The target is the type III effector Maj, possibly one domain of the full protein, with the sequence: MAAIEKQYLYTPKAFSCGKVASPADKNQGSAKLFSFAKLNKLSKDTTLQCFGRYYREDVLKNPSGADHGNIRNFMEFGWDGVSFPDGLALKEK
The starting design is an antibody Fv, with VH and VL each numbered sequentially from its first residue: VH: EVKLEESGGGLVQPGGSLKLSCAASGFTGSGAYMSWVRQTPDKRLELVAATVFFLNLTYYPDSVKGRFTISRDRAKNTLYLQMSSLKSEDTAMYYCTRLSYSGNIPIIYWGQGTLVTVSA VL: DIVMTQSQKFMSTSVGDRVTVTCKASQNIESELAWYQQKPGQSPKGLIYSASNRFSGVPDRFIGSGSGTDFTLTISNVQSGDLAEYFCQQDYGDLDTFGAGTKLELK

Modelled complex:
């Protein structure tokens, strides 16, 4: 996240991931990470790894859990499920 | 005006080495994703190296892994491809590419290419 | 590696016709497919991203469709300037791979 703030201007943006819709004042950590991954052309798998321990520990070790809805929906729907109707939340400085 | 300009191609013997350069000018930002794509004489396209700068990630297909190295000099806005142990199969036009976004709309830039010929 | 297959190497057509170029992926790539146009003597140019979205400046007669493994690029009202080679490319995996190309020739 620190590298993102150094290199990108952040603007809150609404987005959706699969069945989870997030307004511009919610889930902006995921908005930043999805925007970063798009700008950097990261694959689905590499993007999941960027969630770090939230993916490896909280989601993978609890496959029937309900937490981290954006990660779980991204696992299921991939990039096809990600939409930023008002543009990505990051812009290169 | 944004521009990608490749250089460093030429004629080289099998087993030889070349270093390609791609100078980027007119771009805003640092260019997070860049790559080298080659086009062989039969017109086939192949990605031979890619880099995600902010994550220090590099990708290579098996056809060139261990022989090609992508790198970049941020101060000069220049992407490099170091090629070694060159084979006749490496003969191609080498293009530099760069991904940018305007909002959520991707823009992909290609240079004009630099020709590498590997011939005994 | 994900193999992209364009089964037609050449296609002949006439101005005003409708032509369909096909591309098949060796595995499900969702909609992570792009189409490129390359005219003689030029670098490739992006036409379609994410299977169906036109890059900026691409005429609306270029229509991409498909998902999963089967994809098409349809060119309606073919113009003489559409003489080019067309490549599909997946960006689903970490390593992009390209189809072998389909050359559109005008009669």
């Amino acid at each position: 996240m620190a590298a993102i703030e150094k290199q990108y201007l952040y603007t809150p943006k609404a987005f959706s991931c699969g069945k989870v819709a997030s307004p511009a004042d919610k889930n902006q950590g995921s908005a930043k990470l999805f925007s970063f991954a798009k700008l950097n052309k990261l694959s689905k798998d590499t993007t999941l790894q960027c969630f770090g321990r939230y993916y490896r520990e909280d989601v993978l070790k609890n496959p029937s859990g309900a937490d981290h809805g954006n990660i779980r929906n991204f696992m299921e729907f991939g990039w096809d499920g990600v939409s930023f109707p008002d543009g990505l939340a990051l812009k290169e400085k | 005006e944004v521009k990608l300009e490749e250089s460093g191609g030429g004629l080289v013997q099998p087993g030889g080495s070349l270093k390609l350069s791609c100078a980027a000018s007119g771009f805003t930002g640092s260019g997070a994703y860049m790559s080298w794509v080659r086009q062989t004489p039969d017109k086939r396209l192949e990605l031979v190296a890619a880099t995600v700068f902010f994550l220090n990630l590099t990708y290579y297909p098996d056809s060139v892994k261990g022989r090609f190295t992508i790198s970049r000099d941020r101060a000069k806005n220049t992407l490099y491809l170091q090629m070694s142990s060159l084979k006749s199969e490496d003969t191609a036009m080498y293009y530099c590419t760069r991904l940018s976004y305007s909002g959520n709309i991707p823009i992909i830039y290609w240079g004009q290419g630099t020709l590498v010929t590997v011939s005994a | 590696d994900i193999v992209m297959t364009q089964s037609q190497k050449f296609m002949s057509t006439s101005v005003g016709d409708r032509v369909t170029v096909t591309c098949k992926a060796s595995q499900n790539i969702e909609s992570e497919l792009a189409w490129y146009q390359q005219k003689p003597g030029q670098s490739p140019k992006g036409l379609i991203y994410s299977a169906s979205n036109r890059f900026s400046g691409v005429p609306d007669r270029f229509i991409g469709s498909g998902s999963g493994t089967d994809f098409t690029l349809t060119i309606s009202n073919v113009q003489s300037g559409d003489l080019a080679e067309y490549f599909c490319q997946q960006d689903y995996g970490d390593l992009d791979t390209f189809g072998a190309g389909t050359k559109l020739e005008l009669k």
Nothing described here was made or tested in a laboratory: the structures are computed models, and every effect on binding is a prediction.

The first step combined three VL changes: E30D in CDR-L1, and D91N/G93S in CDR-L3. In the starting design, which served as the first baseline, VL Glu30 formed a salt bridge with target Lys44 and hydrogen-bonded to the backbone of Trp79, but it also sat close to the like-charged Asp80. VL Asp91 and Gly93 made only slight contact with Lys41 and Ser43. The VL E30D/D91N/G93S variant was predicted to gain affinity, and it became the new baseline. VL Asp30 lost both of Glu30's bonds and stayed near Asp80, while residues 91 and 93 touched the target as lightly as before. Nearby, VL Glu32 no longer crowded Asp80, so reduced repulsion between acids may have helped. The three changes came together, and none can be credited alone.

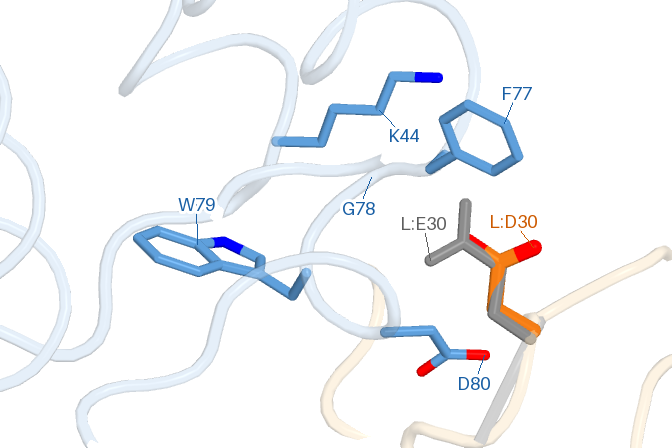
VL E30D in close-up, with the old side chain in gray, the new one in orange and target residues Lys44, Phe77, Gly78, Trp79 and Asp80 in blue. Only one of the repeated predictions is pictured each time, with dashes for its possible hydrogen bonds; a bond that most other predictions lack is treated as absent in the text.

Next came VH Y101N in CDR-H3 with VL Y92M/D96T in CDR-L3. VH Tyr101 lay against target Lys38, Leu39 and Leu88, a surface that offers both greasy side chains and a lysine's long aliphatic stem. VL Tyr92 grazed Ser43 and Lys44, and VL Asp96 formed a salt bridge with Lys41. With these three changes introduced, the predicted affinity of the binder for the target fell sharply, so the baseline stayed as it was. The model did not place the variant reliably, so its new contacts cannot be read. One plausible reason is that asparagine, small and polar, could not replace the broad aromatic face of Tyr101.

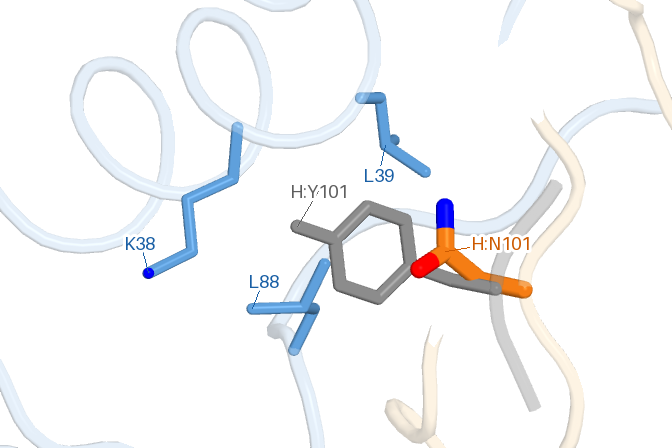
VH Y101N laid onto the earlier design's pose, with target residues Lys38, Leu39 and Leu88.

The following step altered three VH residues: S30H in CDR-H1 and F53D/F54Y in CDR-H2. Ser30 sat lightly beside target Glu92, Phe53 had no lasting contact, and Phe54 rested on Gln7, Tyr8 and Phe36. For binding to the target, VH S30H/F53D/F54Y was predicted to be beneficial, and the design carrying it became the baseline. His30 now hydrogen-bonded to Glu92 through its backbone. Tyr54 touched Gln7 and hydrogen-bonded to it, while Asp53 still lacked a steady partner. Tyrosine keeps the aromatic ring of phenylalanine and adds a polar group, which probably suits a neighborhood containing Gln7, though the gain belongs to the set of three.

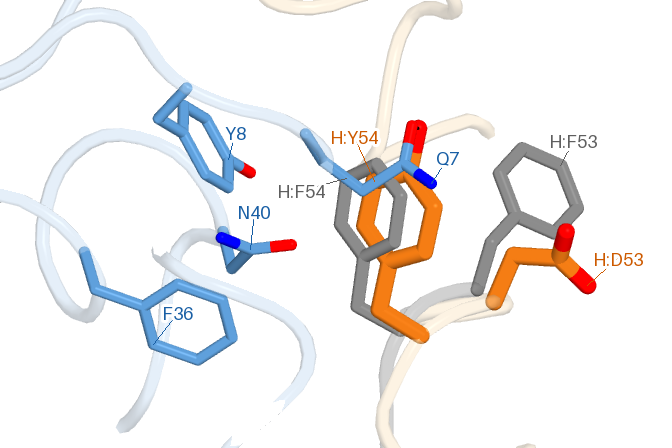
VH F54Y and F53D, with target residues Gln7, Tyr8, Phe36 and Asn40.

VH T28S/G31A in CDR-H1 and L99E in CDR-H3 were then tried together. Thr28 brushed target Glu92, Gly31 hydrogen-bonded to Glu92 through its backbone, and Leu99 covered part of Lys41. Should VH T28S/G31A/L99E be adopted, the model expected the target to be held much more weakly, and the baseline was retained. Glu99 did form a salt bridge with Lys41, and His30 gained a backbone-to-backbone hydrogen bond with Lys93. Against that, Ala31 lost its bond to Glu92 and Ser28 lost its light contact. These modest losses do not account for so large a drop.

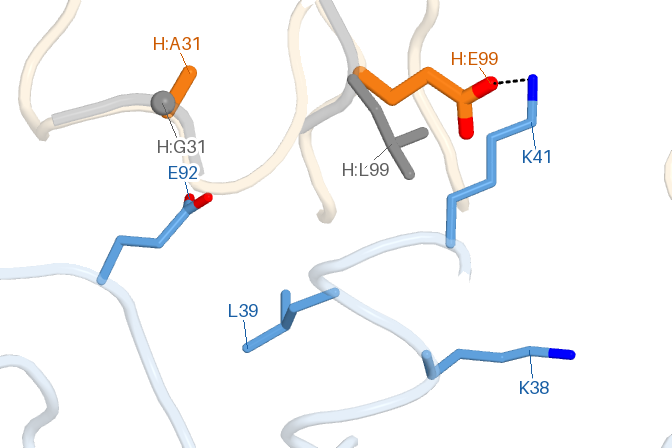
VH L99E and G31A, with target residues Lys38, Leu39, Lys41 and Glu92.

In the next step, VH G29A in CDR-H1 and N104E in CDR-H3 were joined by VL D94Q in CDR-L3. VH Gly29 lay near target Glu92 and Lys93. VH Asn104 hydrogen-bonded to the backbone of Phe84 and rested on Gly87. VL Asp94 contacted Ser43, hydrogen-bonding to its side chain and backbone, and also bonded to Thr46. The VH G29A/N104E plus VL D94Q variant was annotated as affinity-lowering in the predictions, by a clear margin, and was not carried forward. Glu104 kept its bond to Phe84, and VL Gln94 kept Ser43 but lost Thr46. VH Gly31 also lost its backbone bond to Glu92, even as VH Arg98 gained a salt bridge there. Part of the loss may come from these missing polar contacts.

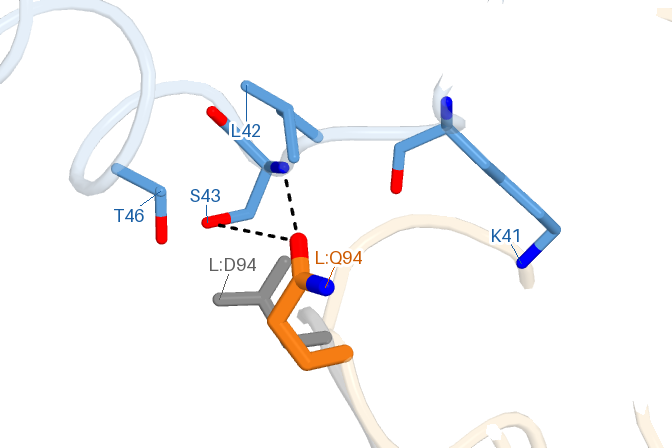
VL D94Q, with target residues Lys41, Leu42, Ser43 and Thr46.

VH G31L, Y54P and G103V formed the next set, one in each heavy-chain CDR. Gly31 again offered its backbone to target Glu92, Tyr54 touched and hydrogen-bonded to Gln7, and Gly103 shared a backbone-to-backbone hydrogen bond with Leu88. The VH G31L/Y54P/G103V variant of the binder was predicted to lose a great deal of affinity, leaving the baseline unchanged. Leu31 kept the bond to Glu92 and spread over Gln7 and Tyr8. Pro54 lost Gln7 and met only Phe36, while Val103 lost its contact with Leu88. Since Leu31 gained contact, the trouble more likely lay with the bonds missing at 54 and 103.

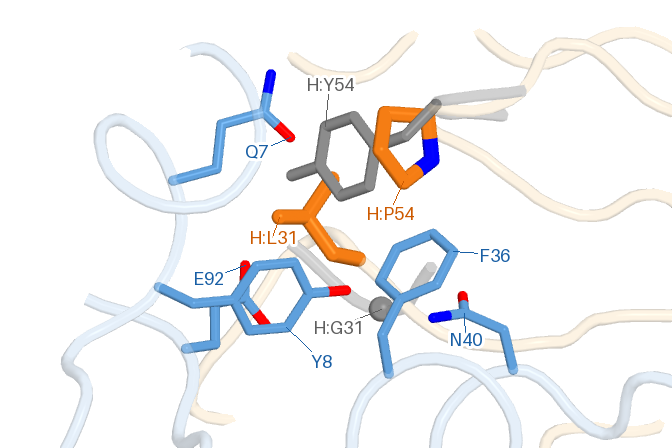
VH Y54P and G31L, with target residues Gln7, Tyr8, Phe36, Asn40 and Glu92.

A single change followed, VH G31D, at the same CDR-H1 glycine whose backbone bonded to target Glu92. With VH G31D introduced, the predicted affinity of the binder for the target fell steeply, and the baseline stood. The backbone bond disappeared, and Asp31 only skimmed Gln7, Tyr8, Asn40 and Glu92. VH Arg98 gained a salt bridge with Glu92, evidently without making up the difference. Placing a negative charge beside the acidic Glu92 is the likely problem.

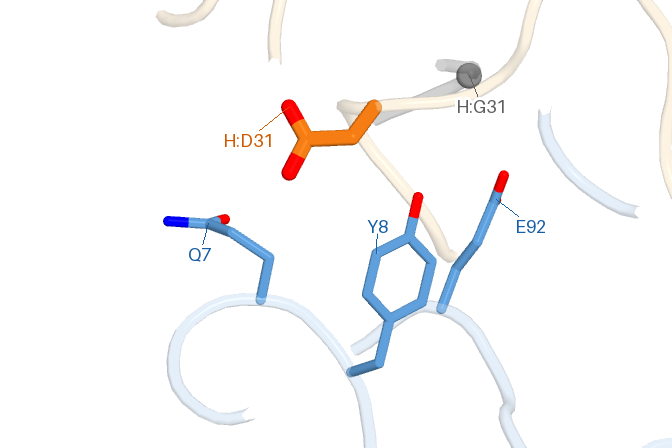
VH G31D, with target residues Gln7, Tyr8 and Glu92.

VH V52T, in CDR-H2, was also tried alone. Val52 sat against target Asn40 and Leu42. For binding to the target, VH V52T was predicted to be beneficial, and it joined the baseline. Thr52 kept Asn40 but gave up Leu42, and Leu55 let go of both Phe36 and Leu42. In exchange, the neighboring Asp53 now hydrogen-bonded to Tyr8, contacted Phe36 and made a backbone hydrogen bond to Asn40. A more polar side chain probably fits better beside Asn40, with much of the visible benefit appearing one residue along.

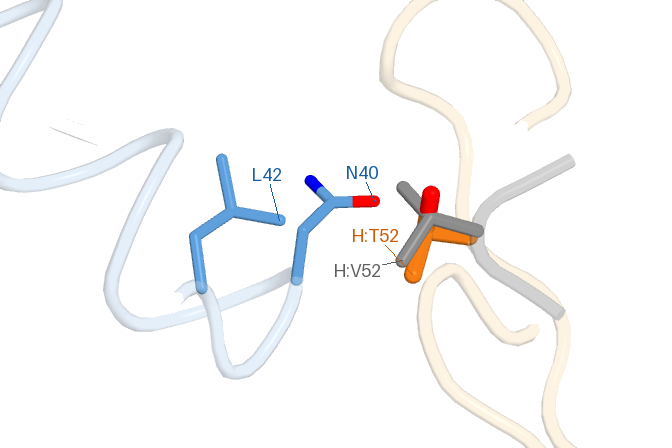
VH V52T, with target residues Asn40 and Leu42.

The next step placed three changes in CDR-H1: VH G29H/A32T/Y33D. Gly29 lay lightly by target Glu92 and Lys93, Ala32 hydrogen-bonded to Glu92 through its backbone, and Tyr33 covered Asn40 and Lys41. Should VH G29H/A32T/Y33D be adopted, the target was expected to be held far more weakly, so the baseline remained. The modelled placement was too uncertain to yield contacts. Aspartate's small, charged side chain probably cannot provide the broad surface that Tyr33 laid over Asn40 and Lys41.

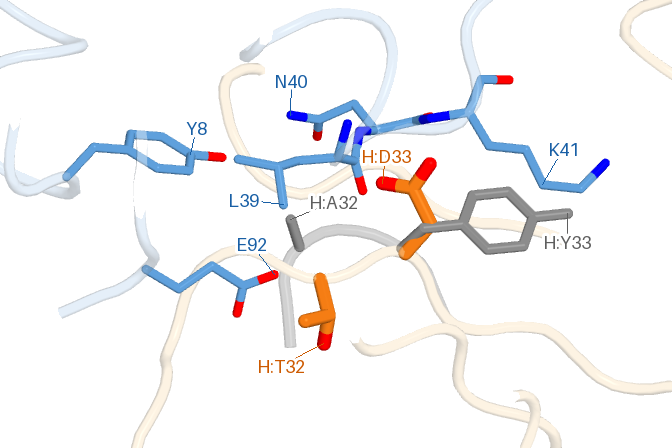
VH Y33D and A32T laid onto the earlier design's pose, with target residues Tyr8, Leu39, Asn40, Lys41 and Glu92.

VH G31R/Y33H in CDR-H1 and L99R in CDR-H3 came next. Gly31 held target Glu92 through its backbone, Tyr33 lay on Asn40 and Lys41, and Leu99 also rested on Lys41. Variant VH G31R/Y33H/L99R was annotated as strongly affinity-lowering by the predictions, and the baseline was kept. Again no trustworthy placement emerged. Arginine at 99 would bring a positive charge toward Lys41, so repulsion is a reasonable suspicion.

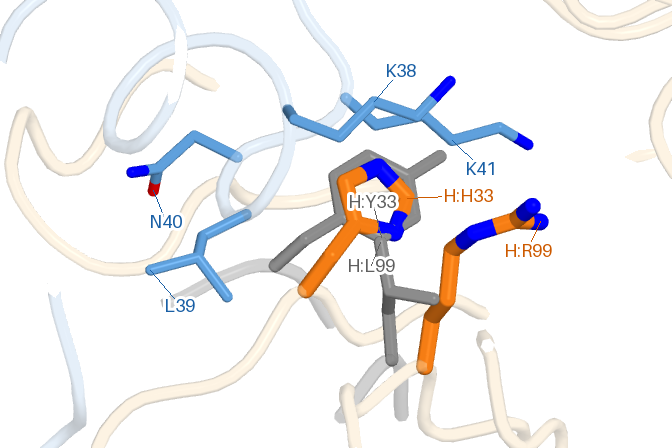
VH Y33H and L99R, with target residues Lys38, Leu39, Asn40 and Lys41.

VH S102E changed one CDR-H3 residue, a serine with no steady contact to the target. The VH S102E variant of the binder roughly kept its predicted affinity, and the baseline was left alone. Glu102 found no lasting partner either, which fits a side chain that plays little part in the interface.

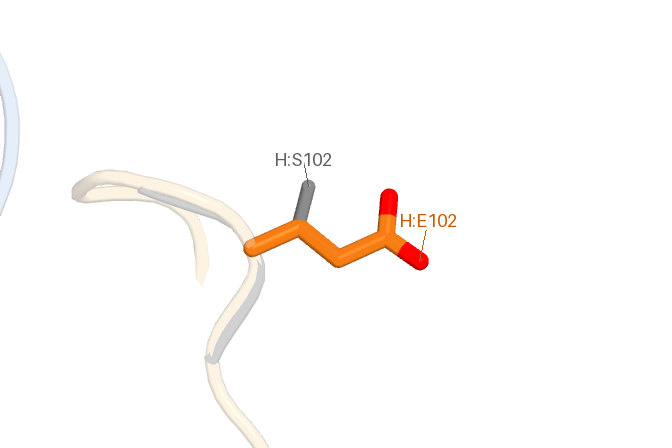
VH S102E, with no target residue close enough to be drawn.

The next set was VH Y54N in CDR-H2, Y101S in CDR-H3 and VL N91F in CDR-L3. In the current baseline, VH Tyr54 nestled among target Phe36, Leu42, Thr46 and Cys50. VH Tyr101 covered Lys38, Leu39 and Leu88, and VL Asn91 hydrogen-bonded to Lys41. With these changes introduced, the predicted affinity of the binder for the target fell heavily, and the baseline held. The whole pose shifted: VH Asn54 only grazed Phe36 and Asn40, Ser101 moved to Glu92, and VL Phe91 lost its bond to Lys41. VH Gly103 and Asn104 lost their hydrogen bonds to Leu88 and Phe84 as well. Removing two large aromatic side chains probably weakened the heavy chain's grip.

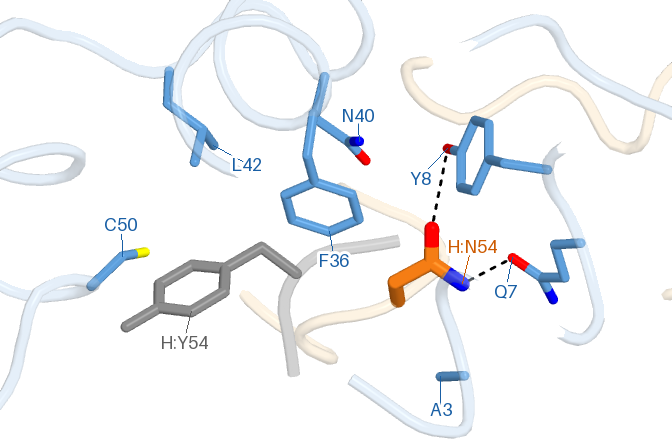
VH Y54N, with target residues Ala3, Gln7, Tyr8, Phe36, Asn40, Leu42 and Cys50.

VH G29A, Y54E and Y101L were combined next. Gly29 was near target Glu92 and Lys93, Tyr54 filled the space by Phe36, Leu42, Thr46 and Cys50, and Tyr101 lay over Lys38, Leu39 and Leu88. For binding to the target, VH G29A/Y54E/Y101L was predicted to be severely detrimental, and it was set aside. No reliable contacts could be read. A charged glutamate is a poor match for the largely nonpolar surroundings of residue 54, a likely contributor to the loss.

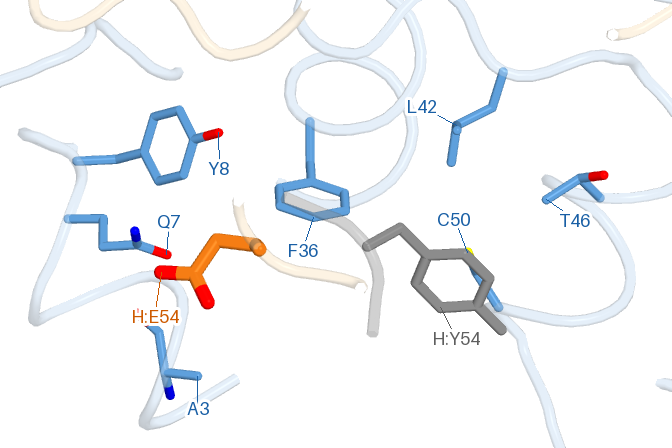
VH Y54E laid onto the earlier design's pose, with target residues Gln7, Tyr8, Phe36, Leu42, Thr46, Cys50 and Ala3.

VH H30S/Y101H then met VL S31G. VH His30 rested on target Gln7, Tyr8 and Glu92, with backbone hydrogen bonds to Glu92 and Lys93. VH Tyr101 covered Lys38, Leu39 and Leu88, and VL Ser31 hydrogen-bonded to Asp80 through both side chain and backbone. Should VH H30S/Y101H plus VL S31G be adopted, the target was predicted to be held more weakly, a plain loss, and the baseline stayed. VH Ser30 kept only the Glu92 bond, His101 dropped Lys38, and VL Gly31 kept only its backbone bond. Smaller side chains at all three positions probably left less contact.

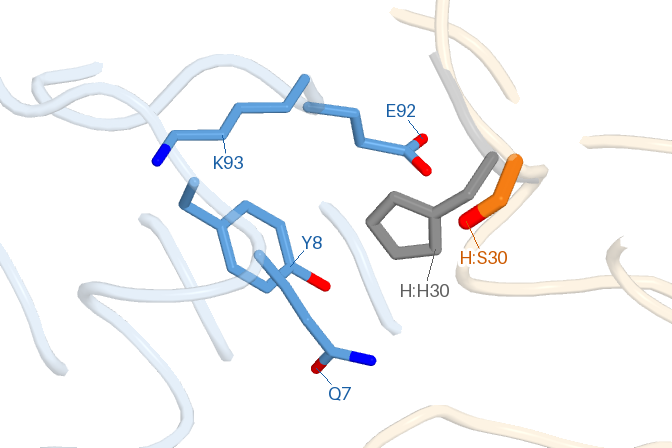
VH H30S, with target residues Gln7, Tyr8, Glu92 and Lys93.

VL D96T returned, this time alone, replacing the CDR-L3 aspartate that formed a salt bridge with target Lys41. Variant VL D96T was annotated as roughly affinity-preserving by the predictions, and the baseline was not altered. Thr96 merely touched Lys41. The salt bridge apparently contributed little, perhaps because it sits where water can compete for the charges.

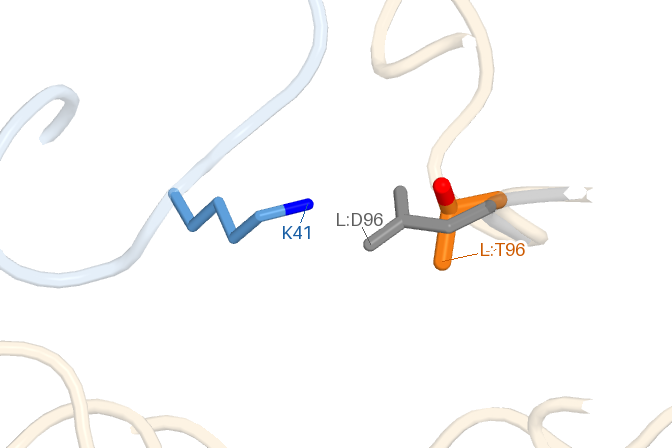
VL D96T, with target residue Lys41.

VH L99K/G103R in CDR-H3 and VL S31F in CDR-L1 were tested together. VH Leu99 covered target Lys41, VH Gly103 paired with Leu88 backbone to backbone, and VL Ser31 held Asp80 with two hydrogen bonds. The VH L99K/G103R plus VL S31F variant was predicted to lose much of its affinity, and the baseline stood. Its placement was too uncertain to interpret. Lysine facing Lys41 would set like charges together, one probable cause among three changes.

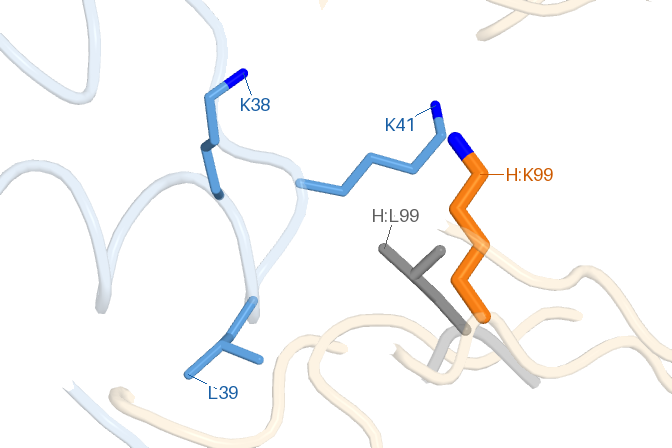
VH L99K laid onto the earlier design's pose, with target residues Lys38, Leu39 and Lys41.

The best design overall is therefore the baseline that V52T completed. It carries VH S30H/V52T/F53D/F54Y and VL E30D/D91N/G93S, and is predicted to bind far more strongly than the starting design: VH: EVKLEESGGGLVQPGGSLKLSCAASGFTGHGAYMSWVRQTPDKRLELVAATTDYLNLTYYPDSVKGRFTISRDRAKNTLYLQMSSLKSEDTAMYYCTRLSYSGNIPIIYWGQGTLVTVSA VL: DIVMTQSQKFMSTSVGDRVTVTCKASQNIDSELAWYQQKPGQSPKGLIYSASNRFSGVPDRFIGSGSGTDFTLTISNVQSGDLAEYFCQQNYSDLDTFGAGTKLELK

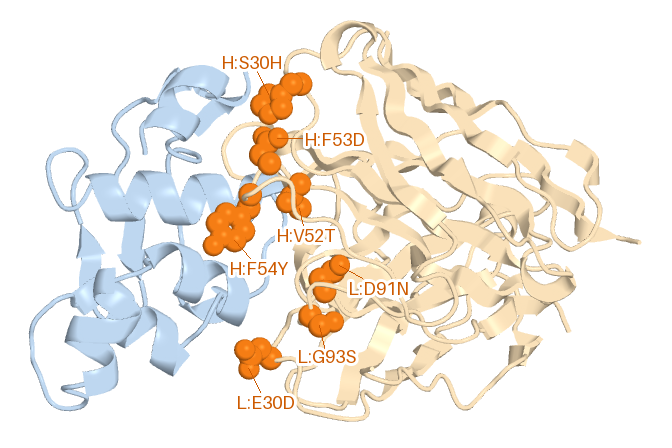
The whole final complex, with the target in pale blue, the binder in pale orange and the side chains that differ from the start as orange spheres.

For this target, the predictions favor a heavy chain that combines aromatic side chains with close backbone contacts. VH Tyr101 belongs over Lys38, Leu39 and Leu88, and Tyr54 beside Phe36, Leu42, Thr46 and Cys50. Every replacement of either tyrosine accompanied a loss, though always alongside other changes. Tyr33, over Asn40 and Lys41, shows the same pattern. VH Gly31 is best left as glycine near Glu92: aspartate failed there on its own, and alanine, leucine and arginine failed in combinations. Gly103, which pairs with Leu88, also appears worth keeping. Threonine at VH 52 has the clearest support, having helped alone, while His30 and Asp53 earned their places only as part of a set.

At VH 99, the predictions favor leucine over Lys41. Lysine, arginine and even glutamate, which gained a salt bridge, all appeared in losing sets. On the light chain, Ser31 by Asp80 and Asp94 by Ser43 and Thr46 look useful, again without isolated proof. VL 96 tolerates threonine and VH 102 tolerates glutamate, so both offer room for other needs. The broader lesson is to protect the aromatic contacts and the tight glycines, avoid adding acid beside Glu92, and not assume that a new salt bridge will pay for what it displaces.